# Substitutions in a minibinder against a Staphylococcus glyoxalase family protein

Target, a glyoxalase family protein from Staphylococcus: MELKHLNMVVRDVQKAKTFFEKYFDMTCFVNAGKQFVAMHDENHFVFNLIYGDDFKYPKELHIGFPQKSIEDVDAMYERLTKDGYASEEPTYTHNAYTFYFMSPAEFTIEIYHDVNQETKLKMPDYFKE

Starting design, an 87-residue minibinder: SRDALVEAIISILQQLSQMLASNPDLEPDIVSVIADAYALGGGKSSDGEPVLDFDNEDFDIEAALDILEENFGDPEIREAIKKVRSQ

In silico complex, binder last:
């Protein structure tokens, strides 16, 4: 059993489509203008955007995009900061090197790299939390 | 009504996207069907990408619905289309 699709309500479908295509390499395969867009990632996980204007996502709601390295998290941070989206620097947590930002779709996105057990052993005081 | 037909098309497009999630090999077939619907006078985005533009009065929503029904033999989709048209 796998989670294979997500349907999110957004106030501006075309703006969100452009954002996810630009930063997350989404491929749009249905474009229904202001009403609906369907996209997929390289593994064919389907990510749909549907128009709505009577919603508010709780700040705890987020979706995450894992990166292959700490360096890729930093590169993503620089790109998103330069374009005005990200501001809080990545930090180490119990299991990841991570930052969060508010997307133009009005929910939080997490960009992270999972930190393996060897790294935890080398930096034990940092990962005590 | 036109609004009801738009809602029906959006619902069918969501079902198509979910079929791709379960059957990635269907992507070329799904894209081909959507491309035929674009040809019915759909618009283009600011990037020149084809768009099903329901605000375009020249966009033949009934013909787009016919294309979706003809190319999907799924009995459930055909029944949903029949319900919308009977309203």
């Amino acid at each position: 059993m796998e989670l294979k699709h997500l349907n999110m309500v957004v106030r501006d479908v075309q703006k969100a489509k452009t954002f996810f295509e630009k930063y997350f390499d989404m491929t749009c395969f249905v474009n229904a203008g202001k009403q609906f867009v369907a996209m997929h990632d390289e593994n064919h996980f389907v990510f749909n955007l549907i128009y709505g204007d009577d919603f508010k996502y709780p700040k705890e709601l987020h979706i995450g995009f894992p990166q292959k390295s700490i360096e890729d998290v930093d590169a993503m941070y620089e790109r998103l900061t330069k374009d005005g989206y990200a501001s809080e620097e990545p930090t180490y947590t119990h299991n990841a090197y991570t930052f969060y930002f508010m997307s133009p779709a009005e929910f939080t996105i997490e960009i992270y790299h999972d930190v393996n057990q060897e790294t935890k052993l080398k930096m034990p005081d940092y990962f005590k939390e | 009504s036109r609004d009801a037909l738009v809602e029906a098309i959006i619902s069918i497009l969501q079902q198509l996207s979910q079929m791709l999630a379960s059957n990635p090999d269907l992507e070329p077939d799904i894209v081909s069907v959507i491309a035929d619907a674009y040809a019915l006078g759909g618009g283009k985005s600011s990037d020149g990408e084809p768009v099903l533009d329901f605000d375009n009065e020249d966009f033949d929503i009934e013909a787009a619905l016919d294309i979706l029904e003809e190319n999907f033999g799924d009995p459930e989709i055909r029944e949903a289309i029949k319900k919308v048209r009977s309203q």

The site lay mainly on target strands. The binder's first helix set Ile10, Leu13, Gln14, Ser17 and Leu20 against a surface formed largely by target Phe29, Val30 and Phe36. Its second helix reached target His40 and His44 through Glu27, and a binder loop ran past target Asn31, Lys34 and Lys17. All structures and binding effects described here were computed, not measured.

## Asp55Glu

With Asp55Glu, the binder likely ranked alongside the starting design in predicted binding. Loop residue Asp55 formed a salt bridge with target Lys34, which the longer glutamate kept while also resting against the lysine. The extra contact brought no evident gain, and the starting design remained the current lead.

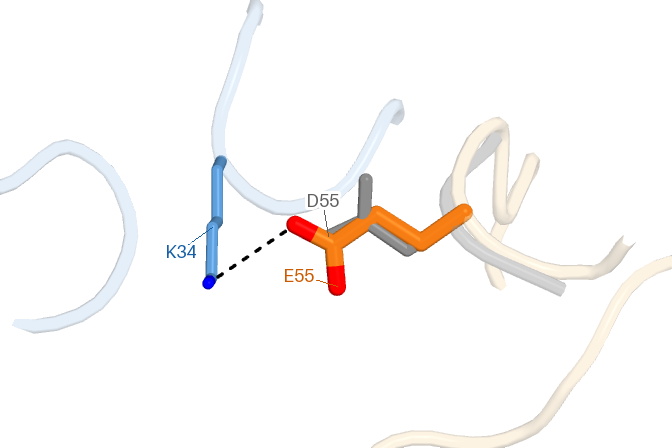
Asp55Glu beside target Lys34, with the old side chain in gray, the new one in orange and the target in blue. These views use one predicted model apiece and draw its polar contacts as dashes; some don't hold up in repeat predictions, and the text doesn't count them.

## Val51Met

Given Val51Met, the model expected improved binding. Val51, in the loop, touched target Asn31, whereas methionine extended to target Gly33 as well. Its longer, flexible side chain probably followed this surface more closely. The mutant became the current lead.

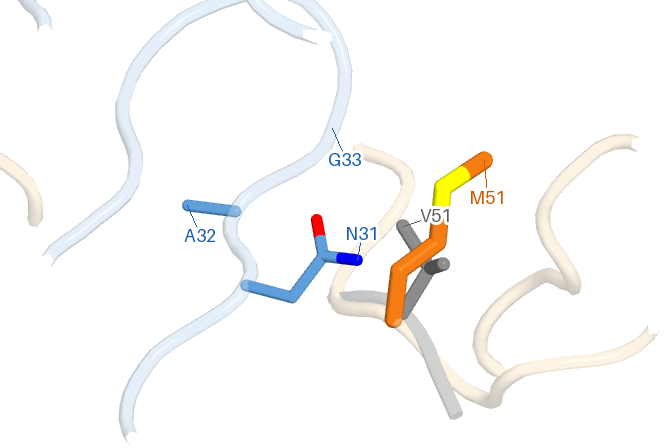
Val51Met with target Asn31, Ala32 and Gly33.

## Glu49Lys

When Glu49Lys was introduced into the current lead, predicted binding was greatly weakened. Loop residue Glu49 had paired with target Lys17 while lying near the like-charged target Glu21. The mutant could not be placed reliably, but the result suggested that attraction to Lys17 mattered more than repulsion from Glu21.

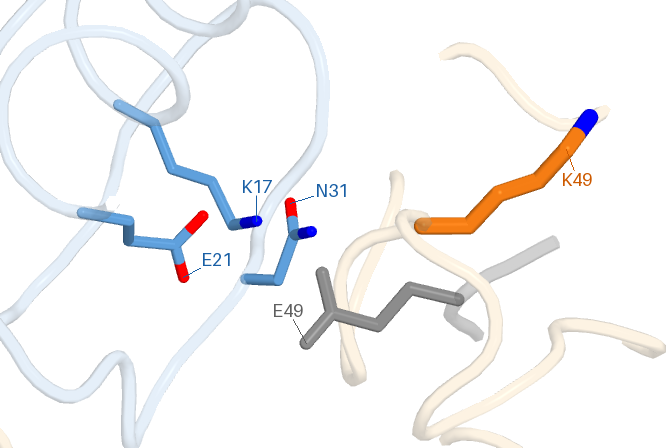
Glu49Lys overlaid on the earlier pose, with target Lys17, Glu21 and Asn31.

## Glu27Asp

With Glu27Asp, the binder was predicted to rank far below the current lead. Glu27 had hydrogen-bonded from the second helix to target His40 and His44, but aspartate made no lasting contact. It carries the same charge on a side chain one carbon shorter, so the loss was probably one of reach.

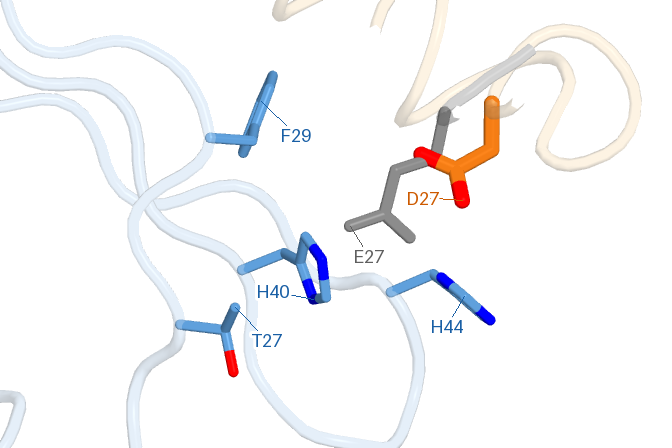
Glu27Asp with target Thr27, Phe29, His40 and His44.

## Val6Ser + Pro24Lys + Leu52Phe

Given Val6Ser + Pro24Lys + Leu52Phe, the model expected sharply diminished binding. Val6 had no consistent target contact, Pro24 rested on target His44, and Leu52 lay against target Ala32 while its backbone bonded to target Asn31 and Gly33. No dependable complex emerged, and the individual effects could not be separated.

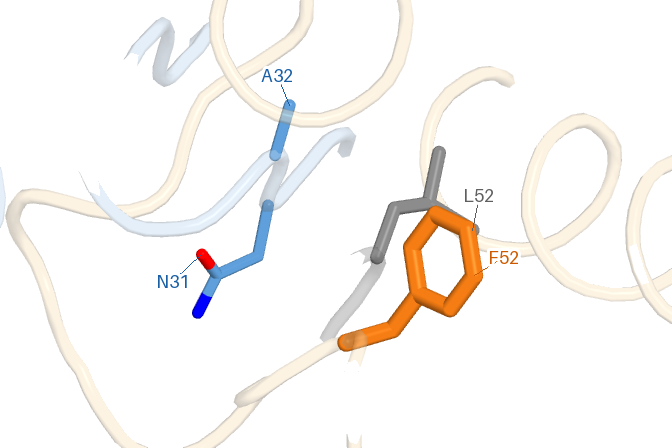
Leu52Phe overlaid on the earlier pose, with target Asn31 and Ala32.

## Leu13Phe + Glu27Lys

When Leu13Phe + Glu27Lys was introduced, modelled binding fell steeply. Leu13 had nestled against target Val30 and Phe36, and Glu27 had bonded to the target histidines. Added bulk at the first position or reversed charge at the second could have been responsible, but the mutant's placement was too uncertain to say.

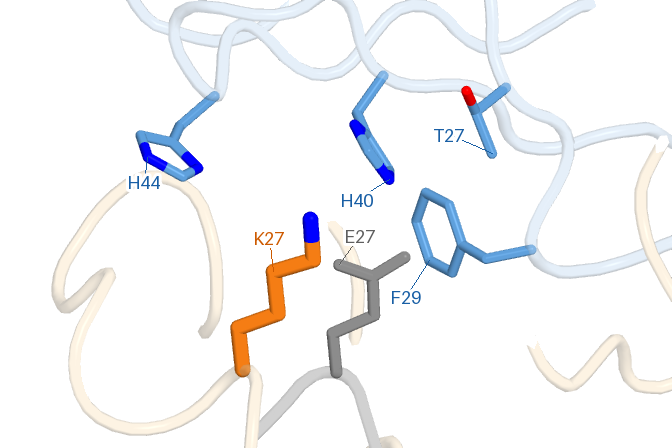
Glu27Lys with target Thr27, Phe29, His40 and His44.

## Ile34Phe + Leu52Met

With Ile34Phe + Leu52Met, the binder ranked far below the current lead in predicted binding. Ile34, in the second helix, had covered target Val30, and Leu52 had met target Ala32. Replacing these branched side chains may have spoiled a close fit, although no reliable structure showed how.

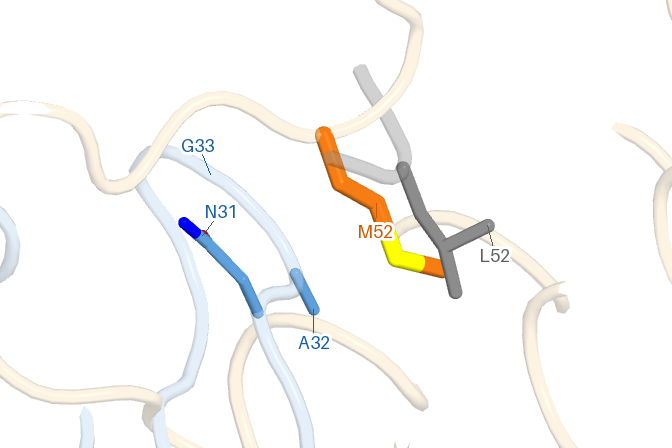
Leu52Met overlaid on the earlier pose, with target Asn31, Ala32 and Gly33.

## Val6Ile + Leu13Gln + Leu20Val

Given Val6Ile + Leu13Gln + Leu20Val, much poorer binding was expected. Position 6 still made no stable contact. Gln13 kept leucine's neighbours, target Val30 and Phe36, but put a polar amide against them. Val20 retained target Phe29 and lost target His44, while binder Glu27 stopped packing against target His40. Both the polarity and the looser packing plausibly contributed.

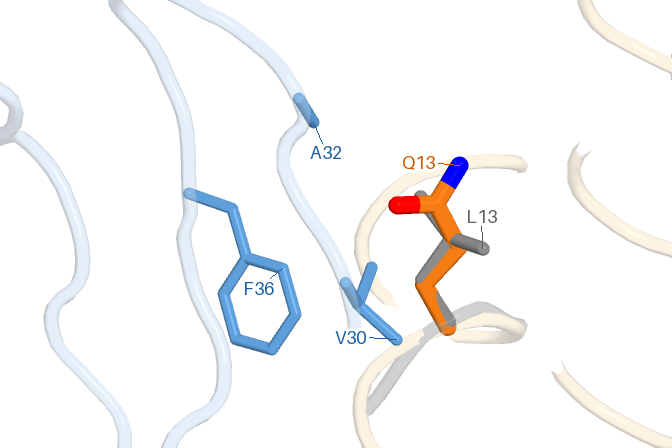
Leu13Gln with target Val30, Ala32 and Phe36.

## Phe54Tyr + Asp55Val

When Phe54Tyr + Asp55Val was introduced into the loop, computed binding was severely weakened. Phe54 had leaned on target Gln35, and Asp55 had paired with target Lys34. Valine cannot form that salt bridge, but with the new contacts unresolved, a penalty from the tyrosine hydroxyl could not be excluded.

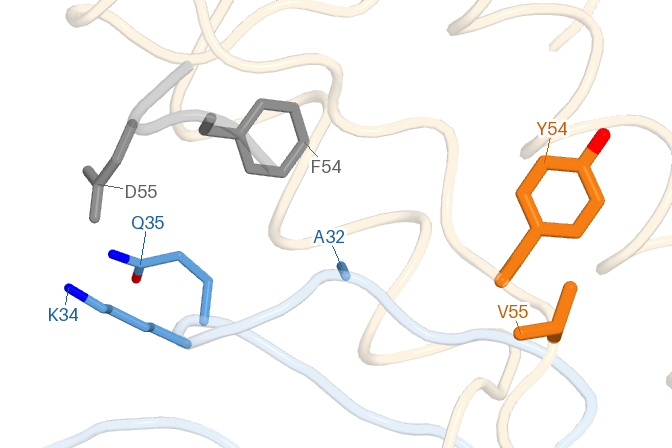
Phe54Tyr + Asp55Val overlaid on the earlier pose, with target Ala32, Lys34 and Gln35.

## Ile10Phe + Leu13Phe + Glu27Ser

With Ile10Phe + Leu13Phe + Glu27Ser, the binder was predicted to fall far behind the current lead. Ile10 had contacted target Gln35 and Phe36, one helical turn from Leu13. Aromatic rings at both positions may have crowded this patch, and serine was probably too short to replace Glu27 at the target histidines. The binding mode remained uncertain.

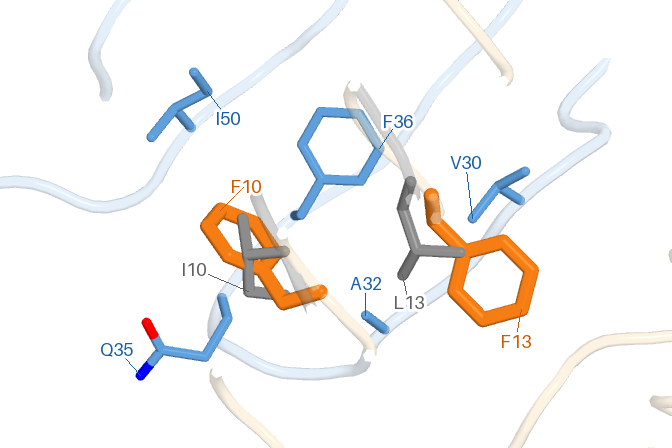
Ile10Phe + Leu13Phe with target Val30, Ala32, Gln35, Phe36 and Ile50.

## Leu20Pro + Ile34Met + Leu52Ile

Given Leu20Pro + Ile34Met + Leu52Ile, the model expected greatly diminished binding and found no convincing arrangement. Leu20 had sat against target Phe29 and His44, Ile34 against target Val30, and Leu52 against target Ala32. Proline lacks a backbone amide hydrogen and may have distorted the first helix, though its effect was not isolated.

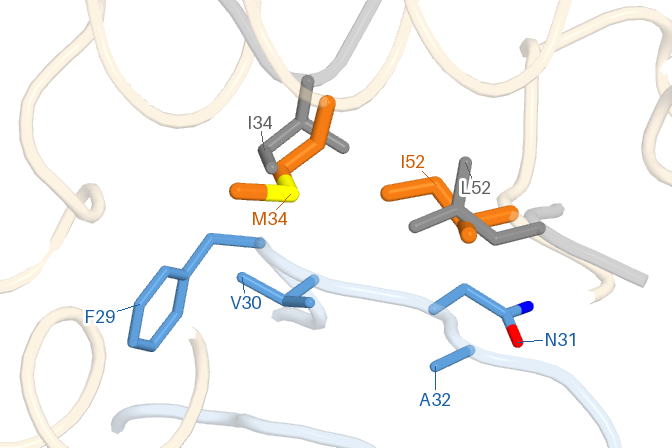
Ile34Met + Leu52Ile overlaid on the earlier pose, with target Phe29, Val30, Asn31 and Ala32.

## Leu13Phe

When Leu13Phe alone was introduced, predicted binding was much weaker. The ring retained target Val30 and Phe36 and added target Ala32, so the contacts did not explain the loss. A rigid, larger side chain may simply have fitted poorly. This substitution could have sufficed to impair the earlier mutants that contained it.

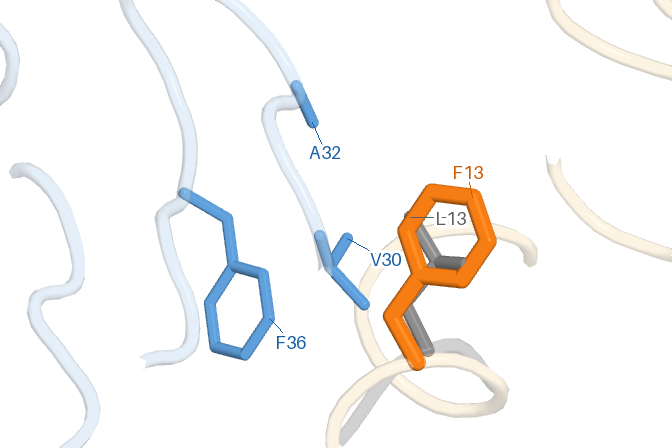
Leu13Phe with target Val30, Ala32 and Phe36.

## Gln14Ile + Gly42Pro

With Gln14Ile + Gly42Pro, the binder was predicted to rank above the current lead. Ile14 met target Phe36 as glutamine had, but offered the ring a wholly nonpolar surface. Loop position 42 had no persistent target contact before or after, although proline may have stiffened the loop, where binder Phe54 newly touched target Ala32. Neither substitution could be credited alone, and both were carried forward.

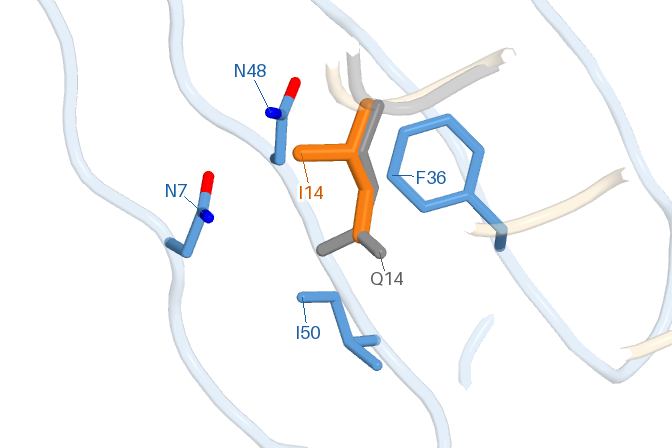
Gln14Ile with target Asn7, Phe36, Asn48 and Ile50.

## Leu13Phe + Glu27Asp

Given Leu13Phe + Glu27Asp, the model expected far weaker binding. The complex was poorly defined, but each substitution had already been damaging alone. Presumably the fit against target Val30 and Phe36 and the reach to the target histidines both suffered again.

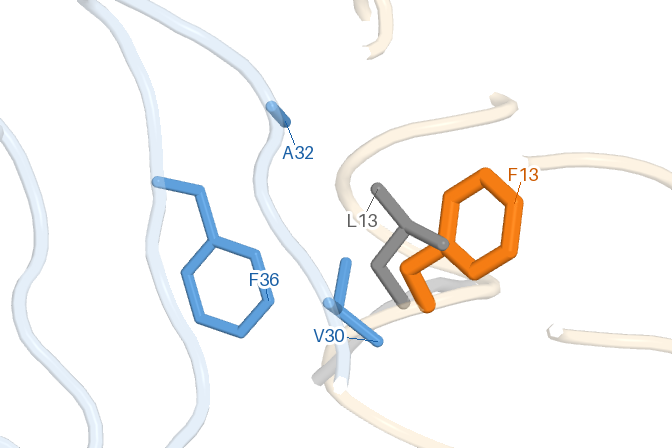
Leu13Phe beside target Val30, Ala32 and Phe36.

## Ile10Thr + Gln18Glu + Glu49Lys

When Ile10Thr + Gln18Glu + Glu49Lys was introduced, computed binding dropped sharply, leaving no trustworthy pose. Threonine offered less nonpolar surface for target Phe36, and glutamate put a charge where Gln18, in the first helix, had hydrogen-bonded to target His5. Because Glu49Lys alone had caused a large loss, little could be inferred about the other two.

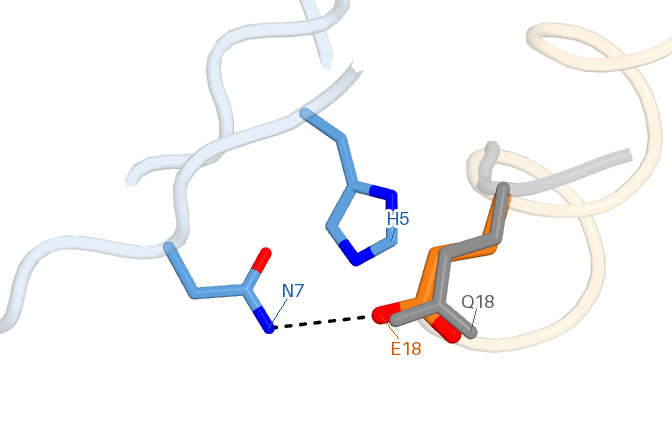
Gln18Glu with target His5 and Asn7.

## Leu13His

With Leu13His, the binder's predicted rank was far below that of the current lead. Its new contacts could not be established. Histidine is both ring-shaped and polar, and together with the phenylalanine and glutamine mutants it suggested that target Val30 and Phe36 preferred an aliphatic partner of leucine's size.

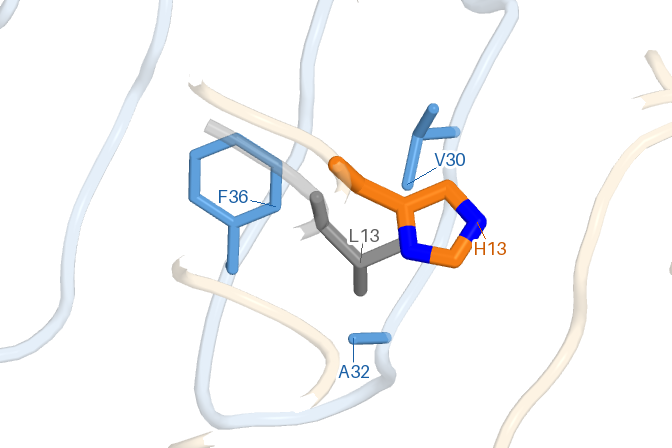
Leu13His with target Val30, Ala32 and Phe36.

## Leu20Tyr + Ser45Asn + Ser46Lys

Given Leu20Tyr + Ser45Asn + Ser46Lys, the model expected improved binding. Tyr20 kept leucine's contacts with target Phe29, His40 and His44, reached target Val46, and hydrogen-bonded to both histidines, while binder Glu27 gave up its bond to His44. A ring bearing a hydroxyl plausibly suited this partly aromatic, partly polar patch.

In the loop, Ser45 had only grazed target Gln14 and Asn31, whereas Asn45 hydrogen-bonded to that glutamine. Position 46 remained without a steady partner. The three substitutions entered the current lead together, their separate contributions unknown.

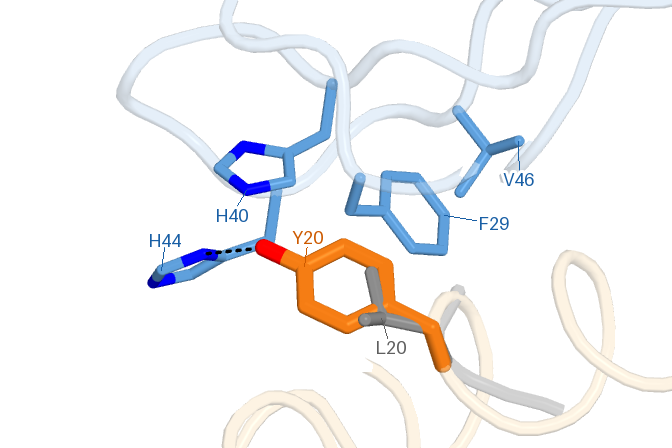
Leu20Tyr with target Phe29, His40, His44 and Val46.

## Tyr20Leu + Leu52Phe

When Tyr20Leu + Leu52Phe was introduced, predicted binding was weakened. Restoring leucine removed position 20's hydrogen bonds and its contact with target Val46, although binder Glu27 regained its bond to target His44. Phe52 preserved the contacts of Leu52, but binder Tyr38 no longer packed against target Asn31, and Asn45 lost its bond to target Gln14. The result was consistent with a benefit from Tyr20 without isolating it, and neither substitution was kept.

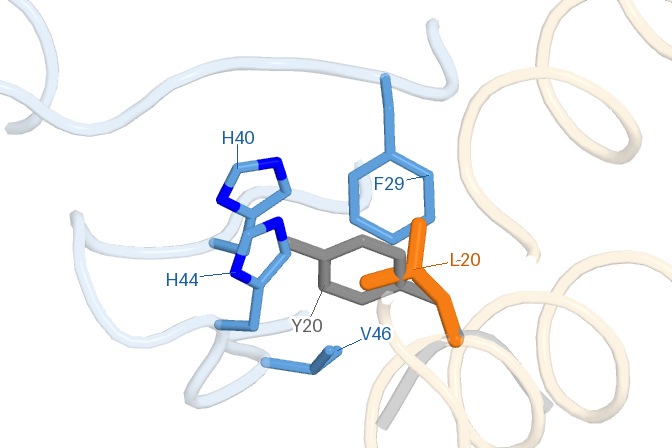
Tyr20Leu with target Phe29, His40, His44 and Val46.

## The resulting design

The best design carried Gln14Ile + Leu20Tyr + Gly42Pro + Ser45Asn + Ser46Lys + Val51Met. It was predicted to bind far better than the starting design, with a confidently modelled interface.

Final sequence: SRDALVEAIISILIQLSQMYASNPDLEPDIVSVIADAYALGPGKNKDGEPMLDFDNEDFDIEAALDILEENFGDPEIREAIKKVRSQ

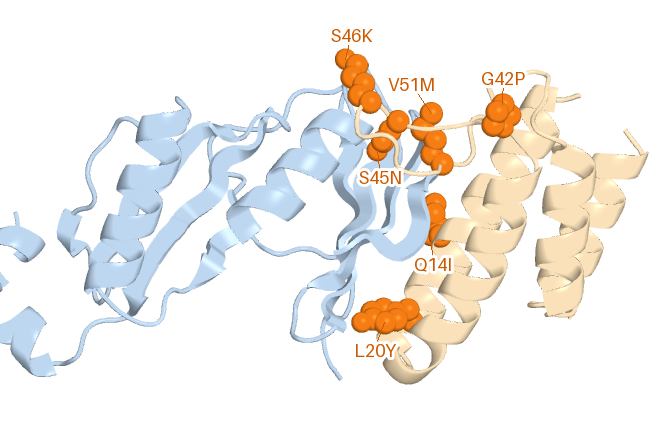
The final complex, with the target in pale blue, the binder in pale orange and side chains that differ from the start as orange spheres.

## What the target wants from a binder

The predictions favored aliphatic side chains at binder positions 10, 13, 14 and 34, covering target Val30 and Phe36, with the firmest evidence for Leu13. At target His40 and His44, they favored the full reach of binder Glu27 and, less certainly, a tyrosine at position 20 able both to pack and to hydrogen-bond.

In the binder loop, they favored methionine at position 51, leucine at 52 with its backbone bonded to target Asn31, and acidic residues at 49 and 55 facing target Lys17 and Lys34. Either acid served at 55. Pro42, Asn45 and Lys46 accompanied gains but were never tested alone.

The changes most clearly disfavored were a ring at position 13, a shorter acid at 27 and a positive charge at 49. Valine or proline at 20 and loss of the acid at 55 also appeared best avoided, although that evidence came only from combined substitutions.